Q: The target is carbon monoxide dehydrogenase from Alphaproteobacteria, possibly just one domain: MKIEGEFEVEAPRSEVWDRIRDPQVMGACIPGCEAVEQVDDMAYRANISVKVGPIKARFNLLVEVLEERPEHTILSRTSGEEGTRASVVTSDNVVRLCDTDSGGTRVDYAADVSVTGRLGKFGLGIFRKKADQLAAQFVENFRARLGVTA

The starting binder is a nanobody: DVQLVESGGGLVQAGGSLRVSCAASGRTLDEYTMGWFRQAPGKEREFVAAIHWYFGSTYYADSVKGRFTISRDSAKNTVYLQMNSLKPEDTAVYYCAAKEWIGGDWVTDPDDADYWGQGTQVTVSS

Co-folded model of the target and the binder:
Amino acid sequence: MKIEGEFEVEAPRSEVWDRIRDPQVMGACIPGCEAVEQVDDMAYRANISVKVGPIKARFNLLVEVLEERPEHTILSRTSGEEGTRASVVTSDNVVRLCDTDSGGTRVDYAADVSVTGRLGKFGLGIFRKKADQLAAQFVENFRARLGVTA
Amino acid sequence: DVQLVESGGGLVQAGGSLRVSCAASGRTLDEYTMGWFRQAPGKEREFVAAIHWYFGSTYYADSVKGRFTISRDSAKNTVYLQMNSLKPEDTAVYYCAAKEWIGGDWVTDPDDADYWGQGTQVTVSS
Repeated sequence: MKIEGEFEVEAPRSEVWDRIRDPQVMGACIPGCEAVEQVDDMAYRANISVKVGPIKARFNLLVEVLEERPEHTILSRTSGEEGTRASVVTSDNVVRLCDTDSGGTRVDYAADVSVTGRLGKFGLGIFRKKADQLAAQFVENFRARLGVTA
Repeated sequence: DVQLVESGGGLVQAGGSLRVSCAASGRTLDEYTMGWFRQAPGKEREFVAAIHWYFGSTYYADSVKGRFTISRDSAKNTVYLQMNSLKPEDTAVYYCAAKEWIGGDWVTDPDDADYWGQGTQVTVSS
């Protein structure tokens, strides 16, 4: 399941880069994120709880930054489990920053998410709608932390 | 700029196998999806298969799933399409293409591709 989107912020690309790379900022913007722990320079763990109708899911995720082009691109991989191996989650992710004509930044993102096990049995349609809602909430939270949309 | 050069096309009997290659040069492809399209006489260009260069994730048209395999060799900057169990309807010019992974839907709109090769002919006789 590929999740992608774009948004703009009224901040320089260097400022957006510094914020989007900070695991604490990212954790604060992700709905349901309960904890973020940096494991090393290029990896962090996140515990995330979400609810999709009657389904409650807790994820223990490892995010690995595989490559960076400063102020331009982040390539990362997310892996982990929901429950005690009840579901397995993997995602290949790309984030790209571009300047806007007004001196701000456009953020383009894509994630190719795979879920197997308990949650994988519910089909993609249920999770796509929730993933889109979480992405929209993340964007709103991220803009608020940059202080440009208030 | 990216330059794409296909090779390996030819004539093969139905049920046979063929591998086509696409050598890429010019720039790093880490943010690109590489892919194959084909165009039969009198038909529009259609998506066949794609692979994300960095992650290795693969995608196939329903008509080729289970018969075709896309792969890459990072050391050679080359993408391969292994075509097995070939049918006469697989006869086409096969084009290599590259597209930035973010944005666009080149499956339904081939014009979203950023770079194209010149094509290699694959002919499957009955």

A: Every structure and binding outcome here is computed, not measured.

Q: Numbering each chain sequentially, binder D30 in CDR1 forms a salt bridge with target R69 but lies near negative E67. Y54 in CDR2 packs against target L66, E67 and L75 and hydrogen-bonds to L66's backbone. If I introduce D30I/Y54M, does binding go down?

A: Yes, it is predicted to drop, with no reliable pose. Losing either the salt bridge or the ring could be responsible. The starting design stays.

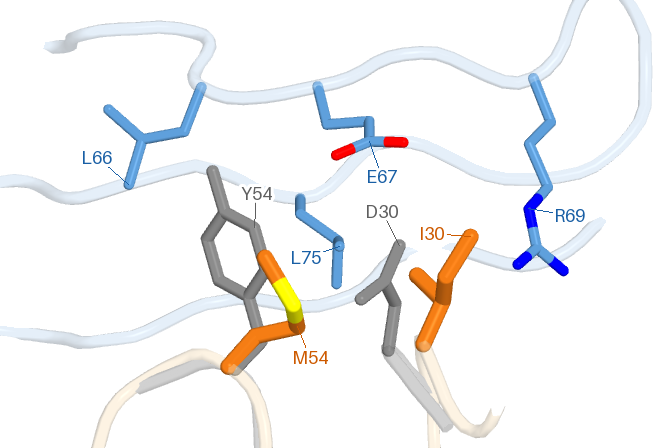
D30I/Y54M on the earlier pose near target L66, E67, R69 and L75, with old side chains gray, new ones orange and target residues blue. Throughout, dashed lines are the polar contacts of just the one model drawn; the description keeps to bonds found in a majority of the models.

Q: What happens to binding with Y54F, which removes only that tyrosine's hydroxyl?

A: Predicted binding improves, making this the best design so far. F54 loses the hydrogen bond but keeps all three packing partners. A plain ring probably suits the two leucines better.

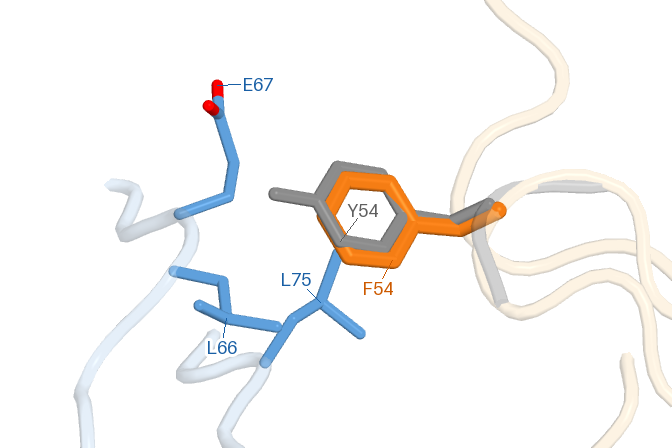
Y54F beside target L66, E67 and L75.

Q: Binder H52 has no stable contact. W101 in CDR3 rests against target K2, V94, A110, A111 and D112, its backbone bonding to K2. Would H52R/W101F hurt binding?

A: No, it should help greatly, and both substitutions carry forward. R52 forms a salt bridge with target D112, despite positive K2 nearby. F101 keeps every contact except A111. Binder I102 gains target Y109, and G104 gains backbone hydrogen bonds to K2 and E4. Charge pairing and a better-seated loop may both contribute.

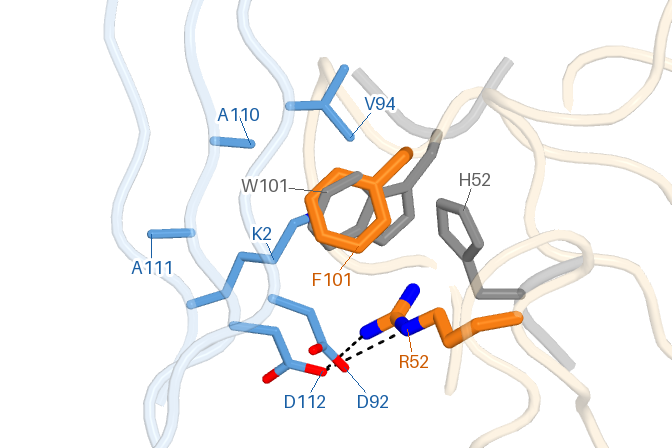
H52R/W101F near target K2, V94, A110 and D112.

Q: Binder G103 bonds through its backbone to target E4, and G104 to K2 and E4. Weaker or stronger with G103P/G104E?

A: Much weaker in the prediction, with no dependable pose. Proline restricts the backbone and lacks an amide hydrogen, while glutamate may repel E4. Either could unseat the loop.

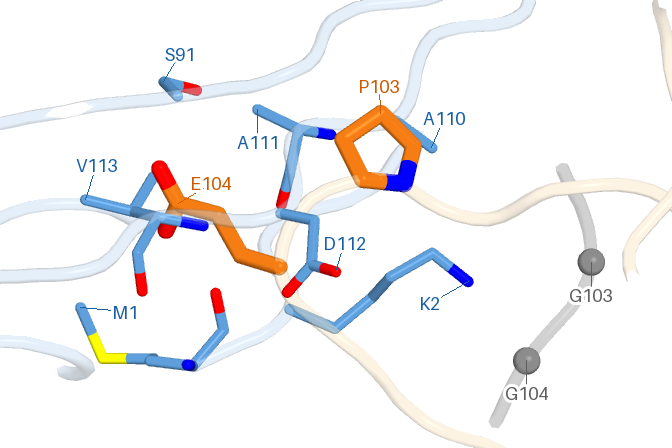
G103P/G104E on the earlier pose near target K2, A110 and D112.

Q: Binder I102 nestles against target V94, R96, D108, Y109 and A110. Does I102A weaken the interaction?

A: Yes, the modelled interaction weakens sharply, and placement becomes uncertain. Alanine is probably too small to fill this patch.

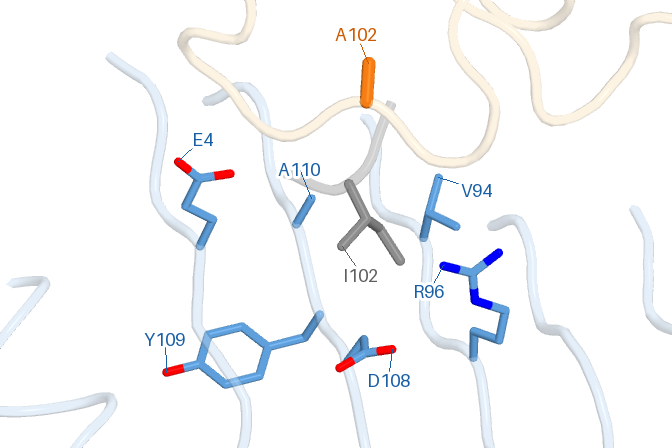
I102A near target V94, R96, D108, Y109 and A110.

Q: Binder F55 lies against target L66, L75, D92 and V94. Does F55Q strengthen binding?

A: No, predicted binding gets far weaker, without a convincing pose. A flexible, polar amide seems a poor replacement for a ring among leucines and valine.

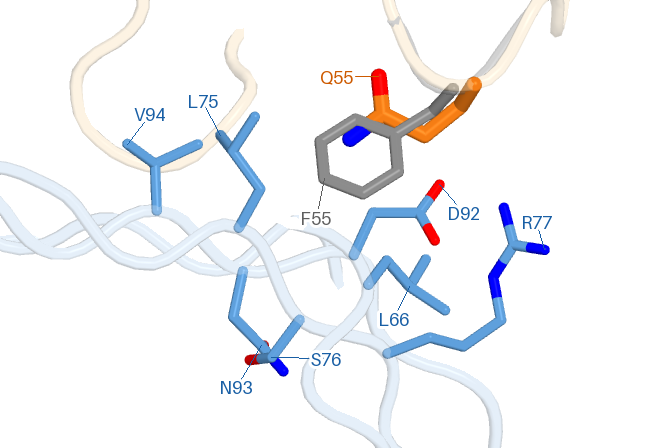
F55Q on the earlier pose near target L66, L75, D92 and V94.

Q: Binder F54 covers target L66, E67 and L75, while F101 touches K2, V94, A110 and D112. If I introduce F54H/F101I, does binding go down?

A: Yes, it is predicted to drop steeply, leaving no reliable pose. Histidine is more polar and isoleucine lacks a flat face, but their effects cannot be separated.

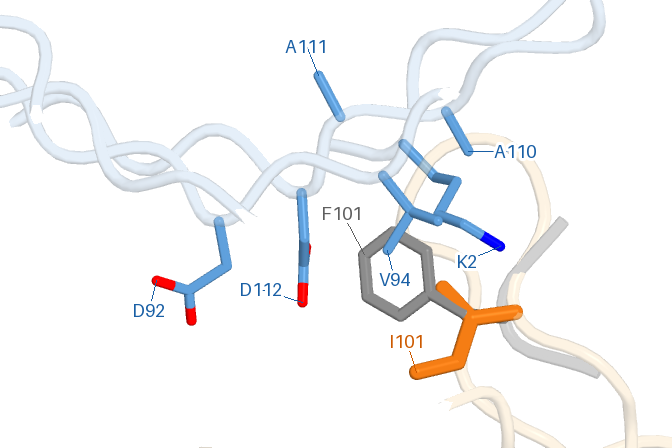
F101I from this mutant, on the earlier pose near target K2, V94, A110 and D112.

Q: Binder F101 and G104 both bond to target K2 through their backbones, and G104 also to E4. What happens with F101W/G104R?

A: Binding probably stays level, so the best design so far is unchanged. W101 keeps its backbone bond and packs against target D92, N93, V94, A111 and D112. R104 only grazes K2 and E4, but binder G103 picks up a bond to K2, perhaps compensating.

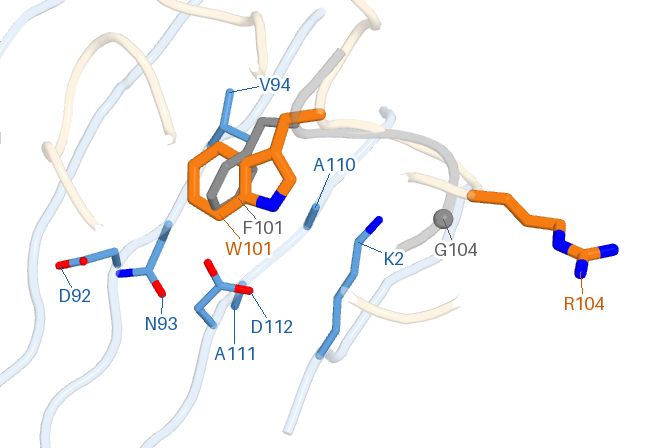
F101W/G104R near target K2, D92, V94 and D112.

Q: Would F54Y, restoring the binder's hydroxyl beside target L66, E67 and L75, hurt binding?

A: Yes, it's predicted to hurt badly, and no trustworthy pose emerges. This again favors phenylalanine, though the contacts don't explain so large a loss when the starting design accommodates tyrosine.

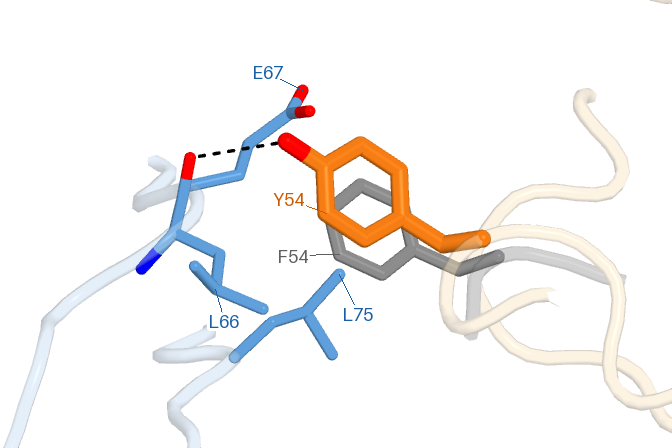
F54Y beside target L66, E67 and L75.

Q: Binder Y59 now has no stable contact, and E100 forms a salt bridge with target R96. Weaker or stronger with Y59F/E100D?

A: Stronger, as predicted, and this becomes the best design so far. D100 keeps the salt bridge, and F59 brushes target D112. The shorter acid may hold the bridge more rigidly, but neither substitution can be credited alone.

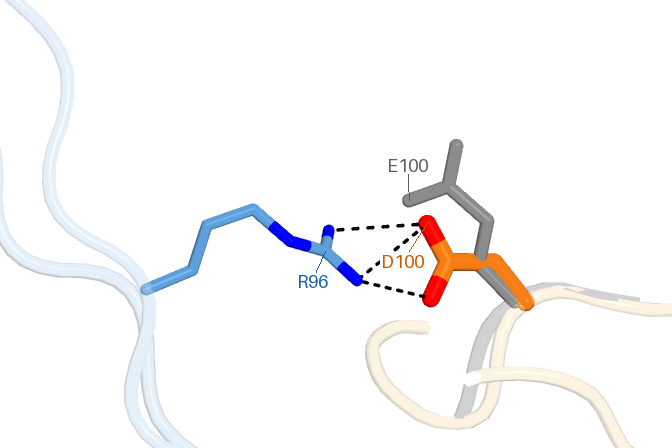
E100D from this mutant, beside target R96.

Q: Binder E31 pairs with target R69 and R96 and touches T73. I102 packs against V94, R96, D108 and Y109. Does E31K/I102T weaken the interaction?

A: Yes, it weakens greatly in the prediction, with no settled pose. Lysine would face two arginines, and threonine offers less nonpolar bulk. Either might suffice.

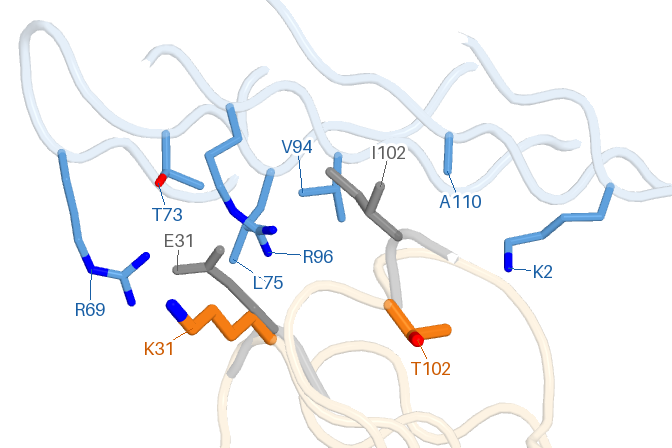
E31K/I102T on the earlier pose near target R69, T73, V94 and R96.

Q: Binder S57 just skims target D92, and I102 sits on the patch around V94. Does S57D/I102V strengthen binding?

A: No, computed binding gets much weaker. D57 brings negative charge close to D92, while V102 keeps most packing partners, trading D108 for A110. Repulsion is plausible, though the smaller side chain may also cost something.

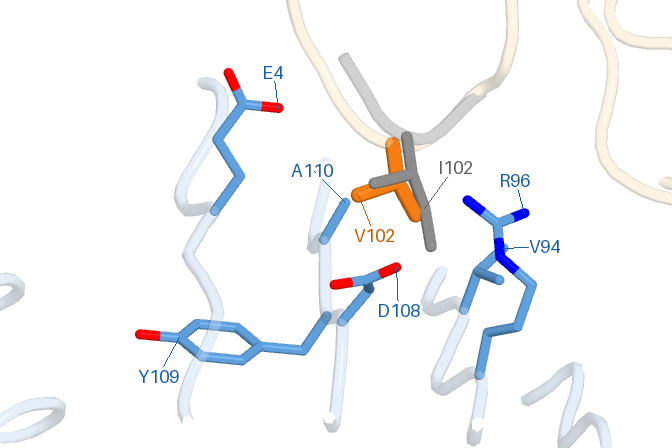
I102V from this mutant, near target V94, R96, Y109 and A110.

Q: Binder R52 pairs with target D112, close to K2. If I introduce R52N, does binding go down?

A: Yes, predicted binding falls sharply. N52 makes no lasting contact, and binder E31, F54 and F101 each lose a packing partner, despite some new contacts elsewhere. Arginine's reach and charge appear to outweigh any repulsion from K2.

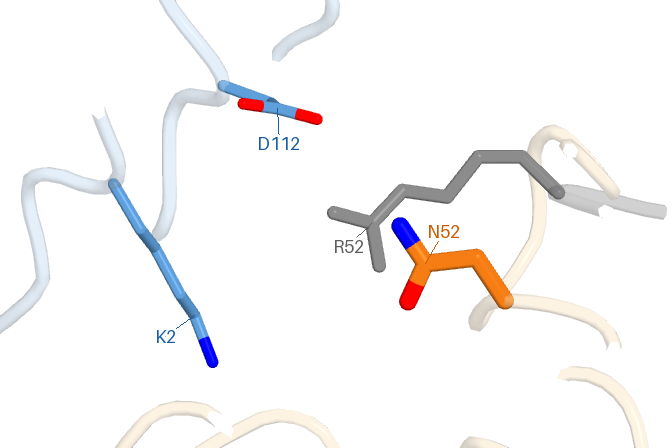
R52N near target K2 and D112.

Q: Binder F55 packs against target L66, L75, D92 and V94, its backbone now bonding to R77. G104 bonds to K2 and E4. What happens with F55M/G104N?

A: Binding probably deteriorates greatly, and the pose is uncertain. Since an earlier mutant tolerates arginine at 104, the lost ring is the likelier cause, though it isn't isolated.

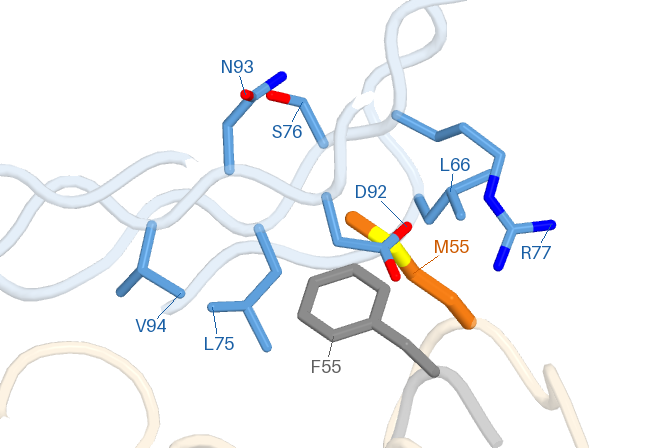
F55M from this mutant, near target L66, L75, R77 and V94.

Q: Binder F59 only brushes target D112. Would F59I hurt binding?

A: Yes, it's predicted to hurt. I59 has no steady contact, binder F55 loses target L75, and F101 loses its packing on K2. The ring may support its neighbors indirectly.

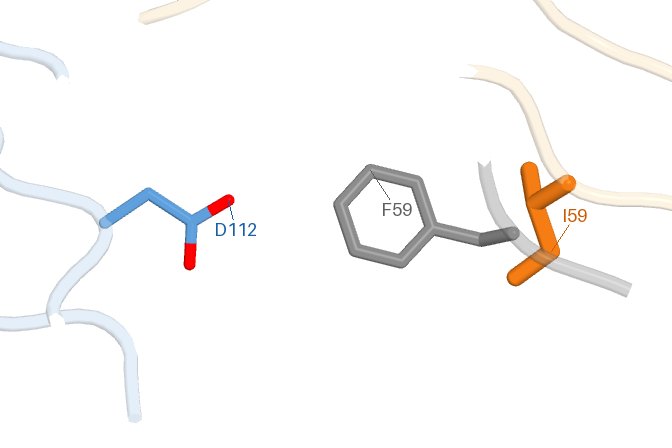
F59I near target D112.

Q: Binder D30 pairs with target R69, while binder D109 has no stable contact. Weaker or stronger with D30N/D109N?

A: Neither, by prediction, so neither substitution is kept. N30 hydrogen-bonds to target E67, perhaps offsetting the lost salt bridge. N109 remains uninvolved.

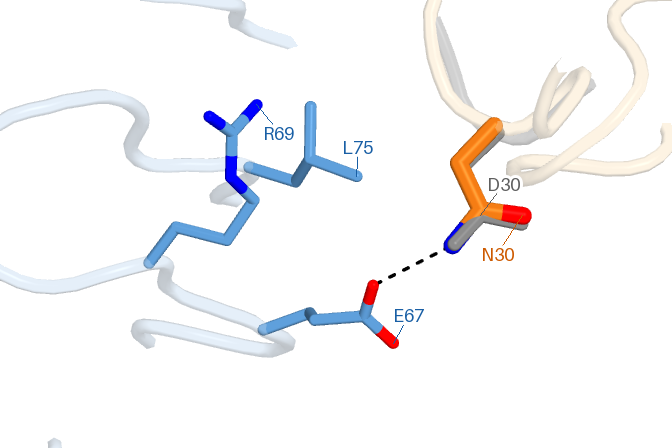
D30N from this mutant, near target E67, R69 and L75.

Q: Binder F55 occupies the patch of target L66, L75, D92 and V94, and G103 bonds to E4. Does F55A/G103Y weaken the interaction?

A: Yes, the modelled interaction weakens greatly, and the binder shifts. A55 only grazes target R77 and D92, Y103 makes no stable contact, and binder G104 loses its bond to E4. An emptied patch and a crowded loop could both contribute.

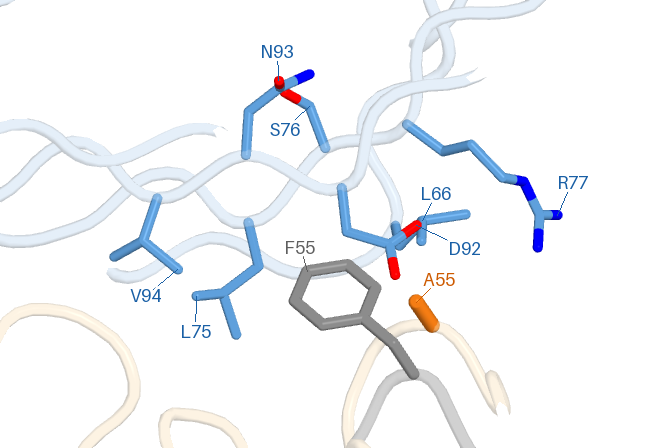
F55A from this mutant, near target L66, L75, R77 and D92.

Q: Which design is best overall?

A: The one carrying H52R/Y54F/Y59F/E100D/W101F. It is predicted to bind far better than the start, with moderate confidence in its interface: DVQLVESGGGLVQAGGSLRVSCAASGRTLDEYTMGWFRQAPGKEREFVAAIRWFFGSTFYADSVKGRFTISRDSAKNTVYLQMNSLKPEDTAVYYCAAKDFIGGDWVTDPDDADYWGQGTQVTVSS

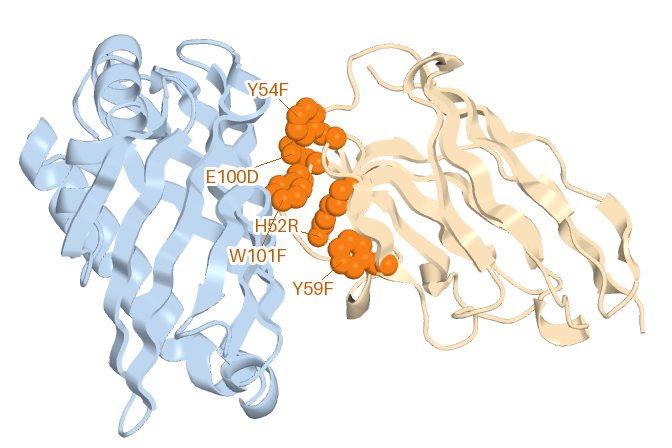
The whole final complex, with the target pale blue, the binder pale orange and changed side chains as orange spheres.

Q: What does this target want from a binder?

A: The predictions favor nonpolar side chains laid across its strands: phenylalanine at binder 54 and 55 over target L66, L75 and V94, and isoleucine at 102 against V94 and Y109. Binder 101 appears to suit either phenylalanine or tryptophan, and 59 prefers phenylalanine to isoleucine.

Around that core, they favor complementary charges: binder R52 toward target D112, and acids at 31 and 100 toward R69 and R96. The charge at binder 30 seems dispensable. Glycines at 103 and 104 let the binder's backbone bond to target K2 and E4, though 104 shows some tolerance.

They disfavor shrinking the core side chains, adding polarity at 54 or 55, and shortening 52. On less direct evidence from paired substitutions, also avoid proline or bulk at 103, a positive charge at 31, and an acid facing target D92.